Q: What surface does this nanobody cover on its target, a bacterial DUF1330 domain-containing protein?

The target sequence is: MATYLVGHIRIKDAILWQQYVDGVRESLRAFAAEVVFRGAKTAVLAGEHPYEQVVLIHFADQAMLQQWFSSQEYQSLIPLRDRAAEVMIASYEG

The starting nanobody is: QVQLVESGGGLVQPGGSLRLSCVASGFTVRDFIMNWFRQAPGKEREFVAGVFSGDGFTYYADSVKGRFTVSRDDAKNTVYLQMNSLKPEDTGVYYCKRLALGDLPGLWGQGTQVTVSS

Co-folded model of the target and the binder:
């Protein structure tokens, strides 16, 4: 079952955020994952949504996403991520 | 040409100390996030410690917090890992890594062996 990671981002430090993005791109190489979409919020059409940007990453299945997320290479980026931004990250099946 | 050269590894008894060096050539370490990783035989490389570009904020894996200190000497273009209170489980090859930045790829050094044994 195809799995998508959806990350919602409010950037605190744009330079560190770009370094995080670059590190994530490198870490995804072994997991056959693809960034499908990256964009900026233009409006809230209903409800509440305080984040400013979104990323969608495709994985073959939930196991591949879990393996990447728990990998030492990705985990080493989390201190950078948290200094660079406030995030909410969730996974979905479709 | 860019490279990272680690040194300072060796054989040490439990409870001992070592200081590793990672000398960079071809780029300025201050401009990059620099990490230390280690690899025990038969295991994947695991994160140990890192230092941010610029202000030099440091961060550590839980397994080494309070025992290891990463630092950066900009004048010598060198990153250090001070390892205290060493344990047998710290044994492995220690690698310096420059994280990717824009079009500049990540870079690994060749590694230096640390063996903690009585």
């Amino acid at each position: 079952m195809a799995t998508y990671l959806v990350g919602h981002i409010r950037i605190k430090d744009a330079i560190l955020w770009q370094q995080y993005v670059d590190g994530v791109r490198e870490s995804l190489r072994a997991f056959a994952a693809e960034v499908v979409f990256r964009g900026a919020k233009t409006a809230v059409l209903a409800g509440e949504h305080p984040y400013e940007q979104v990323v969608l990453i495709h994985f073959a299945d939930q196991a591949m996403l879990q393996q990447w997320f728990s990998s030492q290479e990705y985990q080493s980026l989390i201190p950078l991520r948290d200094r660079a931004a406030e995030v909410m990250i969730a996974s979905y099946e479709g | 040409q860019v490279q990272l050269v680690e040194s300072g590894g060796g054989l040490v008894q439990p409870g001992g100390s070592l200081r590793l060096s990672c000398v960079a050539s071809g780029f300025t370490v201050r401009d990059f996030i620099m990490n230390w990783f280690r690899q025990a035989p038969g295991k994947e490389r695991e994160f140990v410690a890192g230092v941010f570009s610029g202000d030099g904020f440091t961060y550590y894996a839980d397994s080494v917090k309070g025992r290891f200190t990463v630092s950066r000497d900009d004048a010598k273009n060198t990153v250090y890992l001070q390892m205290n209170s060493l344990k047998p489980e710290d044994t492995g090859v220690y690698y310096c890594k420059r994280l990717a930045l824009g079009d500049l790829p990540g870079l690994w050094g060749q590694g230096t062996q640390v063996t903690v044994s009585s």

A: It covers a helical face, with residues numbered sequentially along each chain, not by an antibody scheme. One stretch of the target contributes Leu16, Gln19, Asp22, Arg25 and Glu26. Another runs from Gln72 and Glu73 through the nonpolar Leu77, Pro79 and Leu80 to Arg83. The nanobody meets this surface with its three binding loops, the CDRs, and part of its framework. All structures and outcomes here come from computational prediction, not measurement.

Q: With the starting nanobody as the current lead, what does changing serine 53 to tyrosine in CDR2 do?

A: It is expected to hurt. Ser53 only grazes the target's Leu16 and Gln19, and with tyrosine the complex has no reliable predicted arrangement. A large aromatic ring may not fit where the small serine sits.

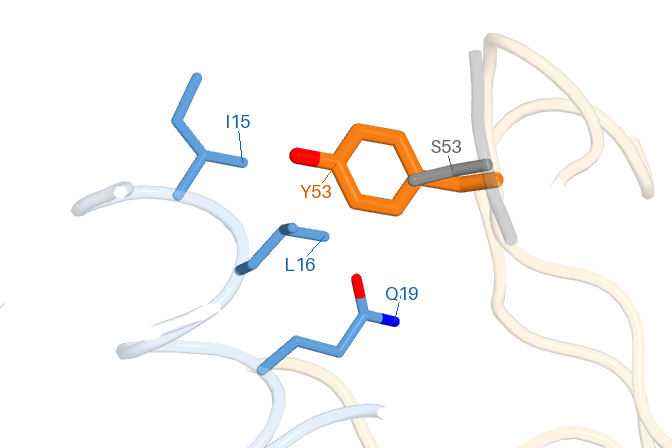
Serine 53 to tyrosine near the target's Ile15, Leu16 and Gln19, with the old side chain gray, the new one orange and target residues blue. Only one of the repeated predictions is pictured each time, with dashes for its possible hydrogen bonds; a bond that most other predictions lack is treated as absent in the text.

Q: What about leucine 101 to proline, in CDR3?

A: That candidate is predicted to bind much worse. Leu101 rests against the target's Gln19, while the proline version cannot be placed with confidence. Proline restricts the backbone, so it may distort a loop whose next residue, Gly102, hydrogen bonds to the target's Asp22 and Arg25.

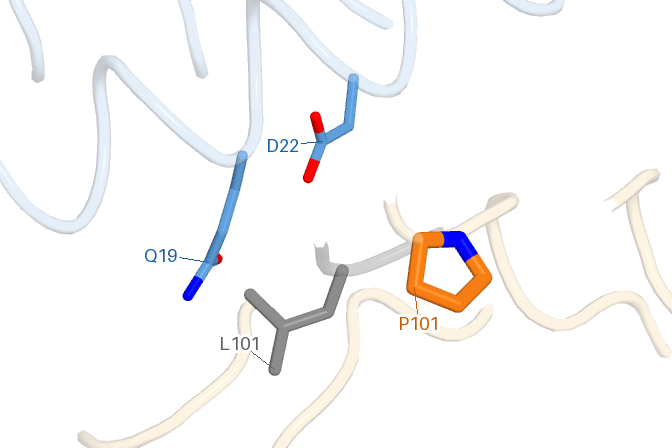
Leucine 101 to proline, with the target's Gln19 and Asp22.

Q: And leucine 99 to threonine, in the same loop?

A: The change is predicted to be strongly deleterious. Leu99 makes only glancing contact with the target's Leu77 and Leu80, yet threonine leaves the binding arrangement uncertain. A shorter, more polar side chain may suit those leucines poorly, though such light contact hardly explains so large an effect.

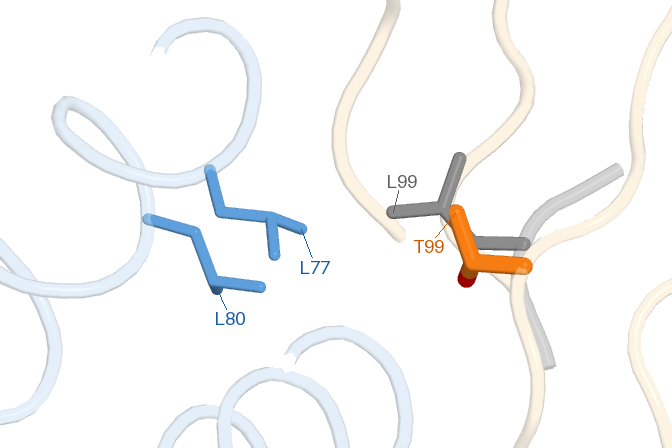
Leucine 99 to threonine, beside the target's Leu77 and Leu80.

Q: How does serine 53 to proline fare?

A: It is expected to hurt badly. Serine's faint contact with the target's Leu16 and Gln19 gives way to a complex with no dependable fit. Perhaps CDR2, with its present neighbours, cannot accommodate a rigid ring.

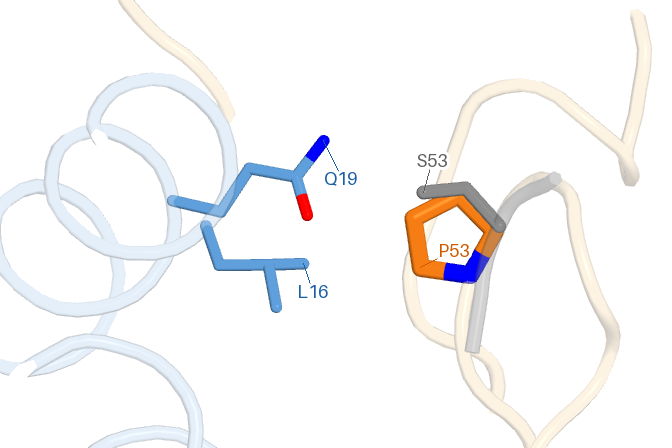
Serine 53 to proline, with the target's Leu16 and Gln19.

Q: What happens with tyrosine 59 to isoleucine, in CDR2?

A: Much worse binding is predicted. Tyr59 lies against the target's Pro79, and aromatic rings often pair well with proline rings. Isoleucine offers no such flat face, which may be why no convincing complex emerges.

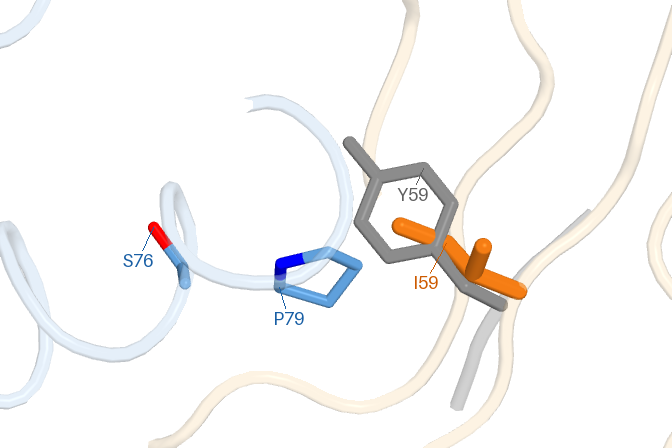
Tyrosine 59 to isoleucine, near the target's Ser76 and Pro79.

Q: And tyrosine 59 to tryptophan?

A: This too is predicted to be highly deleterious. Tyrosine's contact with the target's Pro79 is replaced by no trustworthy arrangement. Being aromatic is apparently not enough, and the larger double ring may be the wrong shape.

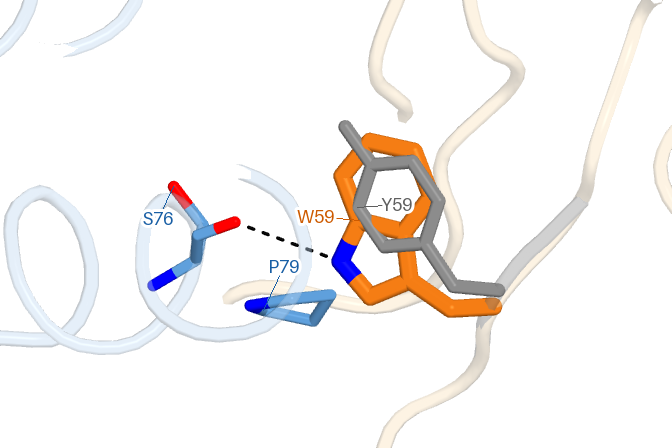
Tyrosine 59 to tryptophan, near the target's Ser76 and Pro79.

Q: What does phenylalanine 57 to alanine do in CDR2?

A: It is expected to help, and this candidate becomes the current lead. Phe57 leans on the target's Arg83, which alanine only brushes. Elsewhere, the framework's Glu44 gains a hydrogen bond to the backbone of the target's Gln72, while the binder's Lys97 loses its salt bridge to Glu26. Removing the ring may let the nanobody settle differently, so a contact is not necessarily an asset.

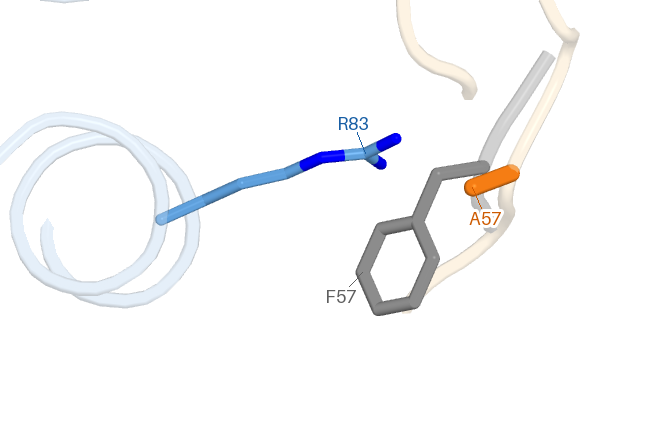
Phenylalanine 57 to alanine, beside the target's Arg83.

Q: With Ala57 carried forward, what about aspartate 55 to asparagine?

A: The candidate is predicted to bind worse. Asp55, in CDR2, forms a salt bridge with the target's Arg83, whereas asparagine holds no lasting contact. The binder's Glu44 also lets go of Gln72. Because the two side chains are similar in size, the negative charge is probably what matters.

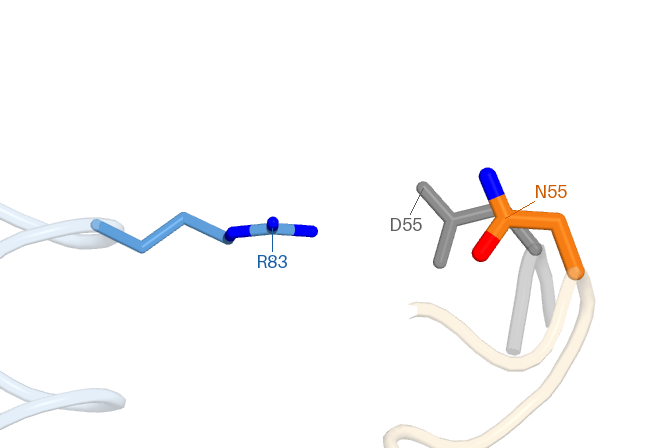
Aspartate 55 to asparagine, with the target's Arg83.

Q: How does tyrosine 59 to tryptophan fare alongside Ala57?

A: It is again expected to hurt greatly. Tyr59 still meets the target's Pro79 in the current lead, and tryptophan leaves the docking unresolved. Trimming nearby position 57 does not seem to make room for it.

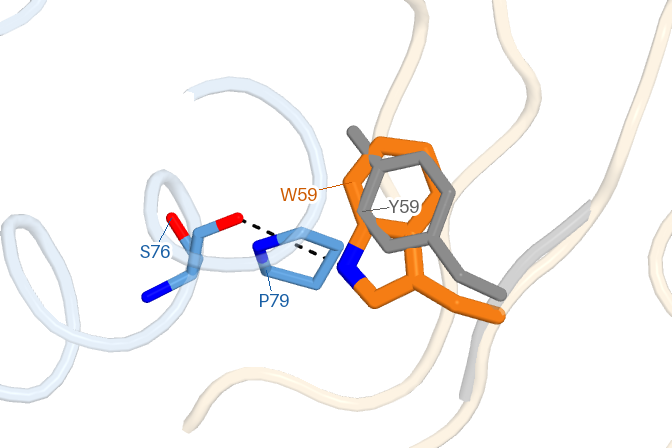
Tyrosine 59 to tryptophan, shown with the target's Ser76 and Pro79.

Q: And tyrosine 59 to isoleucine on this lead?

A: The prediction is much worse binding here as well. Without tyrosine against the target's Pro79, the nanobody has no well-defined placement, suggesting that a branched side chain still cannot replace the ring.

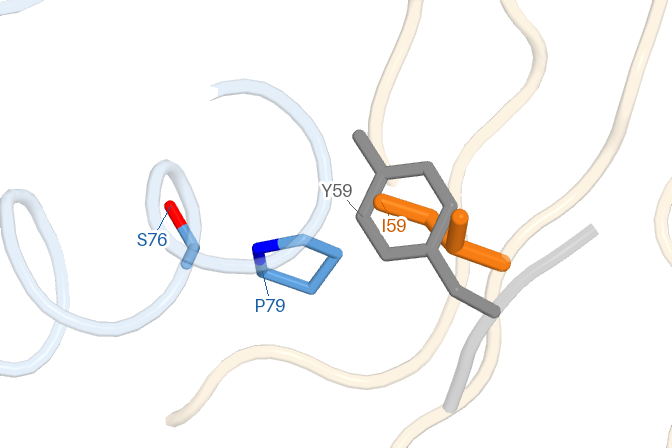
Tyrosine 59 to isoleucine, shown with the target's Ser76 and Pro79.

Q: What about phenylalanine 52 to proline, in CDR2?

A: That is predicted to be severely deleterious. Phe52 presses against the target's Leu80 and Arg83, and the proline version yields no reliable complex. The change removes a broad nonpolar surface and constrains the backbone, and either could be responsible.

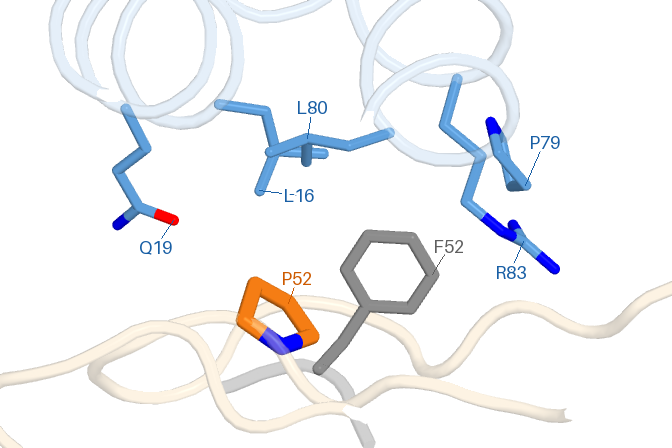
Phenylalanine 52 to proline, with the target's Leu16, Gln19, Pro79, Leu80 and Arg83.

Q: What comes of alanine 100 to serine, in CDR3?

A: It is predicted to be neutral, so the current lead keeps alanine. Ala100 sits against the target's Glu26, and serine's hydroxyl can make that contact a hydrogen bond. Meanwhile, the binder's Glu44 loses its hydrogen bond and packing with Gln72. The gain and loss may cancel, or the new bond may be worth little more than one to water.

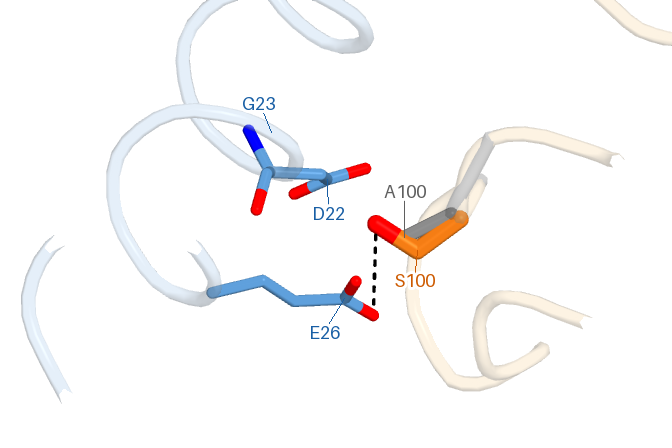
Alanine 100 to serine, near the target's Asp22, Gly23 and Glu26.

Q: And tyrosine 59 to leucine?

A: Leucine is expected to hurt substantially. Tyrosine's packing against the target's Pro79 gives way to an uncertain complex. As with isoleucine, nonpolar character alone appears insufficient.

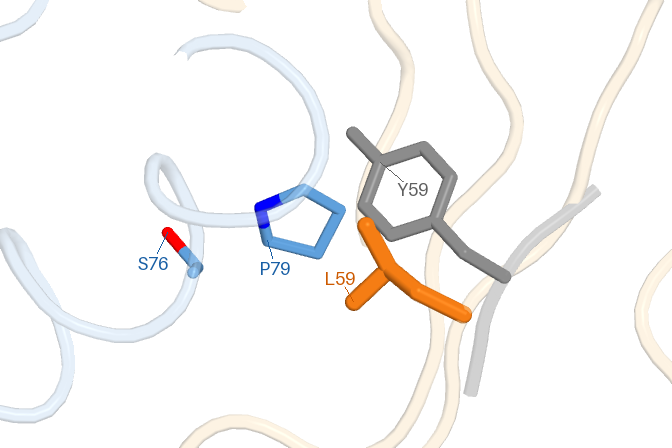
Tyrosine 59 to leucine, near the target's Ser76 and Pro79.

Q: What does isoleucine 33 to arginine do in CDR1?

A: This candidate is predicted to bind far worse. Ile33 nestles against the target's Gln19 and Leu80, and with arginine no credible fit appears. A long, charged side chain is probably hard to bury in this partly nonpolar spot.

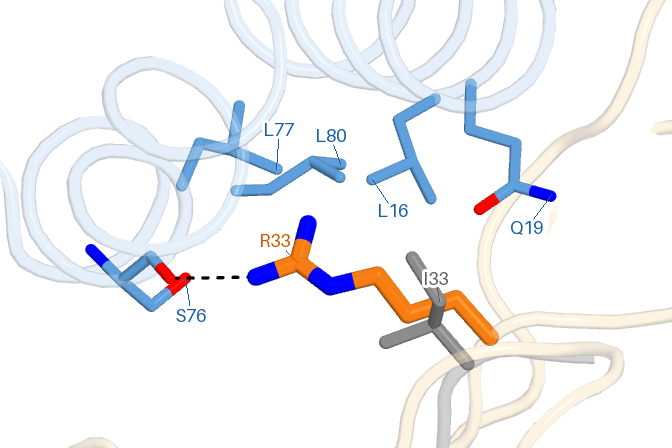
Isoleucine 33 to arginine, with the target's Leu16, Gln19, Ser76, Leu77 and Leu80.

Q: And isoleucine 33 to alanine?

A: The change is predicted to be beneficial and joins Ala57 in the current lead. Ala33 gives up isoleucine's contact with the target's Leu80, but stays against Gln19 and adds a backbone hydrogen bond to it. The binder's Phe52 gains packing with Leu16 and Pro79, and Lys97 recovers its salt bridge to Glu26. The smaller side chain plausibly lets the surfaces come closer.

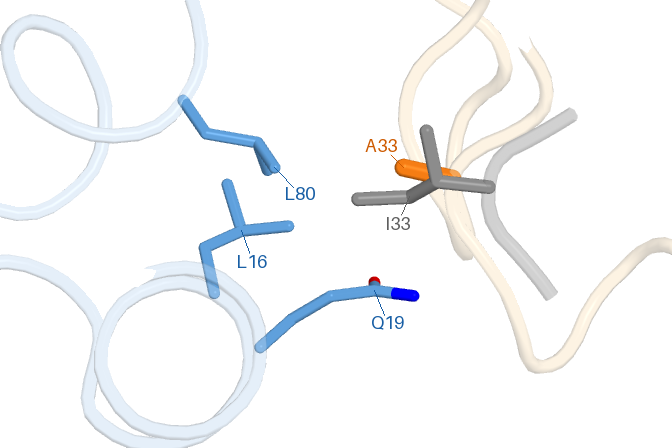
Isoleucine 33 to alanine, with the target's Leu16, Gln19 and Leu80.

Q: With both alanines in place, how does serine 53 to proline fare?

A: Now it is expected to help greatly, and the candidate becomes the current lead. Ser53 merely skims the target's Ile15, Leu16 and Gln19, whereas proline's nonpolar ring settles against Leu16 and may also stiffen CDR2. The same change is predicted to be strongly deleterious in the starting nanobody, so its value depends on context. The alanines may allow a fit that suits proline, though it is unclear whether one or both are needed.

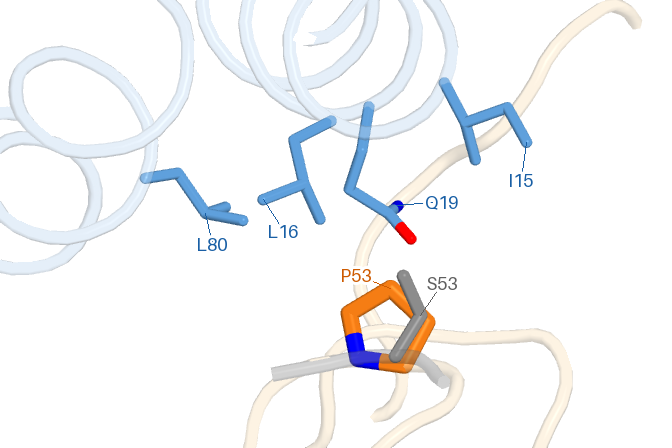
Serine 53 to proline, with the target's Ile15, Leu16, Gln19 and Leu80.

Q: Keeping Pro53, what about phenylalanine 52 to leucine?

A: Far worse binding is predicted. Phe52 spans the target's Pro79, Leu80 and Arg83. Leucine keeps Leu80 and Arg83 but trades Pro79 for Leu16. The binder also loses the Asp55 salt bridge to Arg83 and the contact Ala33 makes with Leu80 in this lead. The aromatic ring seems to support the fit of its neighbours too.

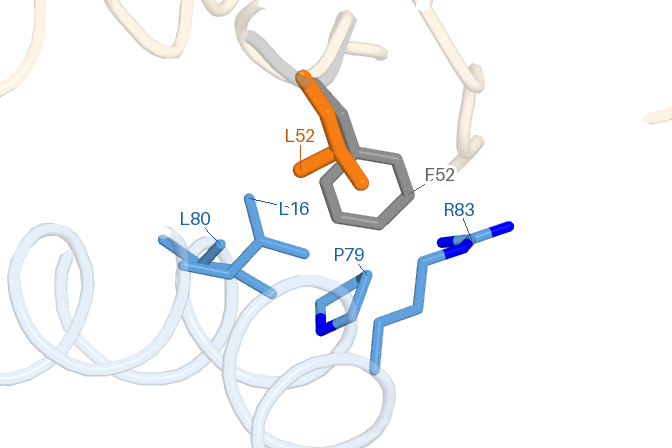
Phenylalanine 52 to leucine, with the target's Leu16, Pro79, Leu80 and Arg83.

Q: And tyrosine 59 to isoleucine in this setting?

A: It is predicted to be strongly deleterious. Isoleucine does reach the target's Pro79, as tyrosine does, but other contacts disappear: the binder's Ala33 with Leu80, Phe37 with Gln72, and Phe52 with Pro79. Tyrosine's shape may help seat the whole nanobody.

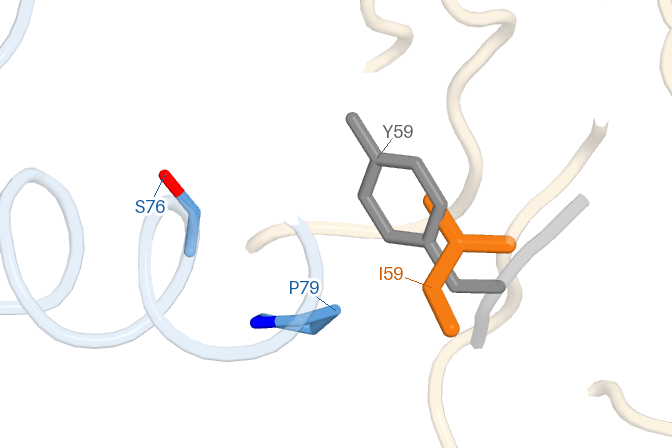
Tyrosine 59 to isoleucine, beside the target's Ser76 and Pro79.

Q: Which design comes out best overall?

A: The one combining phenylalanine 57 to alanine, isoleucine 33 to alanine and serine 53 to proline. It is predicted to bind far better than the starting nanobody, and its interface is modelled with confidence.

Its sequence is: QVQLVESGGGLVQPGGSLRLSCVASGFTVRDFAMNWFRQAPGKEREFVAGVFPGDGATYYADSVKGRFTVSRDDAKNTVYLQMNSLKPEDTGVYYCKRLALGDLPGLWGQGTQVTVSS

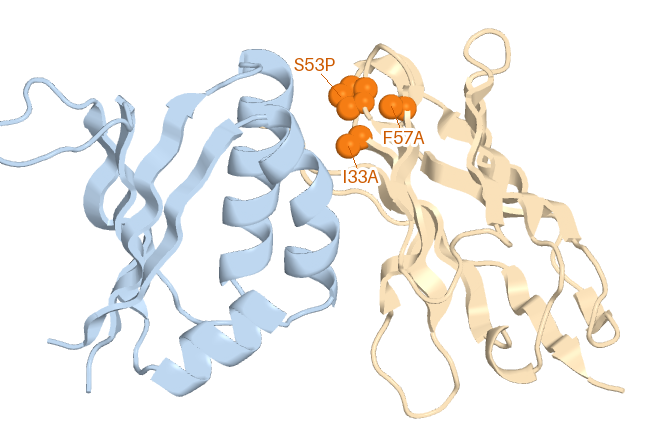
The whole final complex, with the target pale blue, the binder pale orange and the side chains that differ from the start as orange spheres.

Q: So what does this target want from a binder?

A: The predictions favor specific aromatic shapes over the target's Pro79, Leu80 and Arg83, supplied by the binder's Phe52 and Tyr59, with a negative charge at position 55 facing Arg83. They favor small side chains at binder positions 33 and 57 and, once those are present, proline at 53 against the target's Leu16.

In CDR3, they favor keeping Leu99 against the target's Leu77 and Leu101 against Gln18 and Gln19, while position 100 accepts alanine or serine. The modelled interface also includes salt bridges from the binder's Lys97 to Glu26 and Glu73, backbone hydrogen bonds from Gly102 to Asp22 and Gly106 to Glu26, and framework packing by Phe37, Glu46 and Phe47 around Gln72 and Ser76. No candidate tests those positions.

The predictions argue against arginine at 33, tyrosine at 53, asparagine at 55, threonine at 99, proline at 52 or 101, leucine at 52, and isoleucine, leucine or tryptophan at 59. Overall, they favor a close fit that preserves the key rings and charge while trimming bulk around them.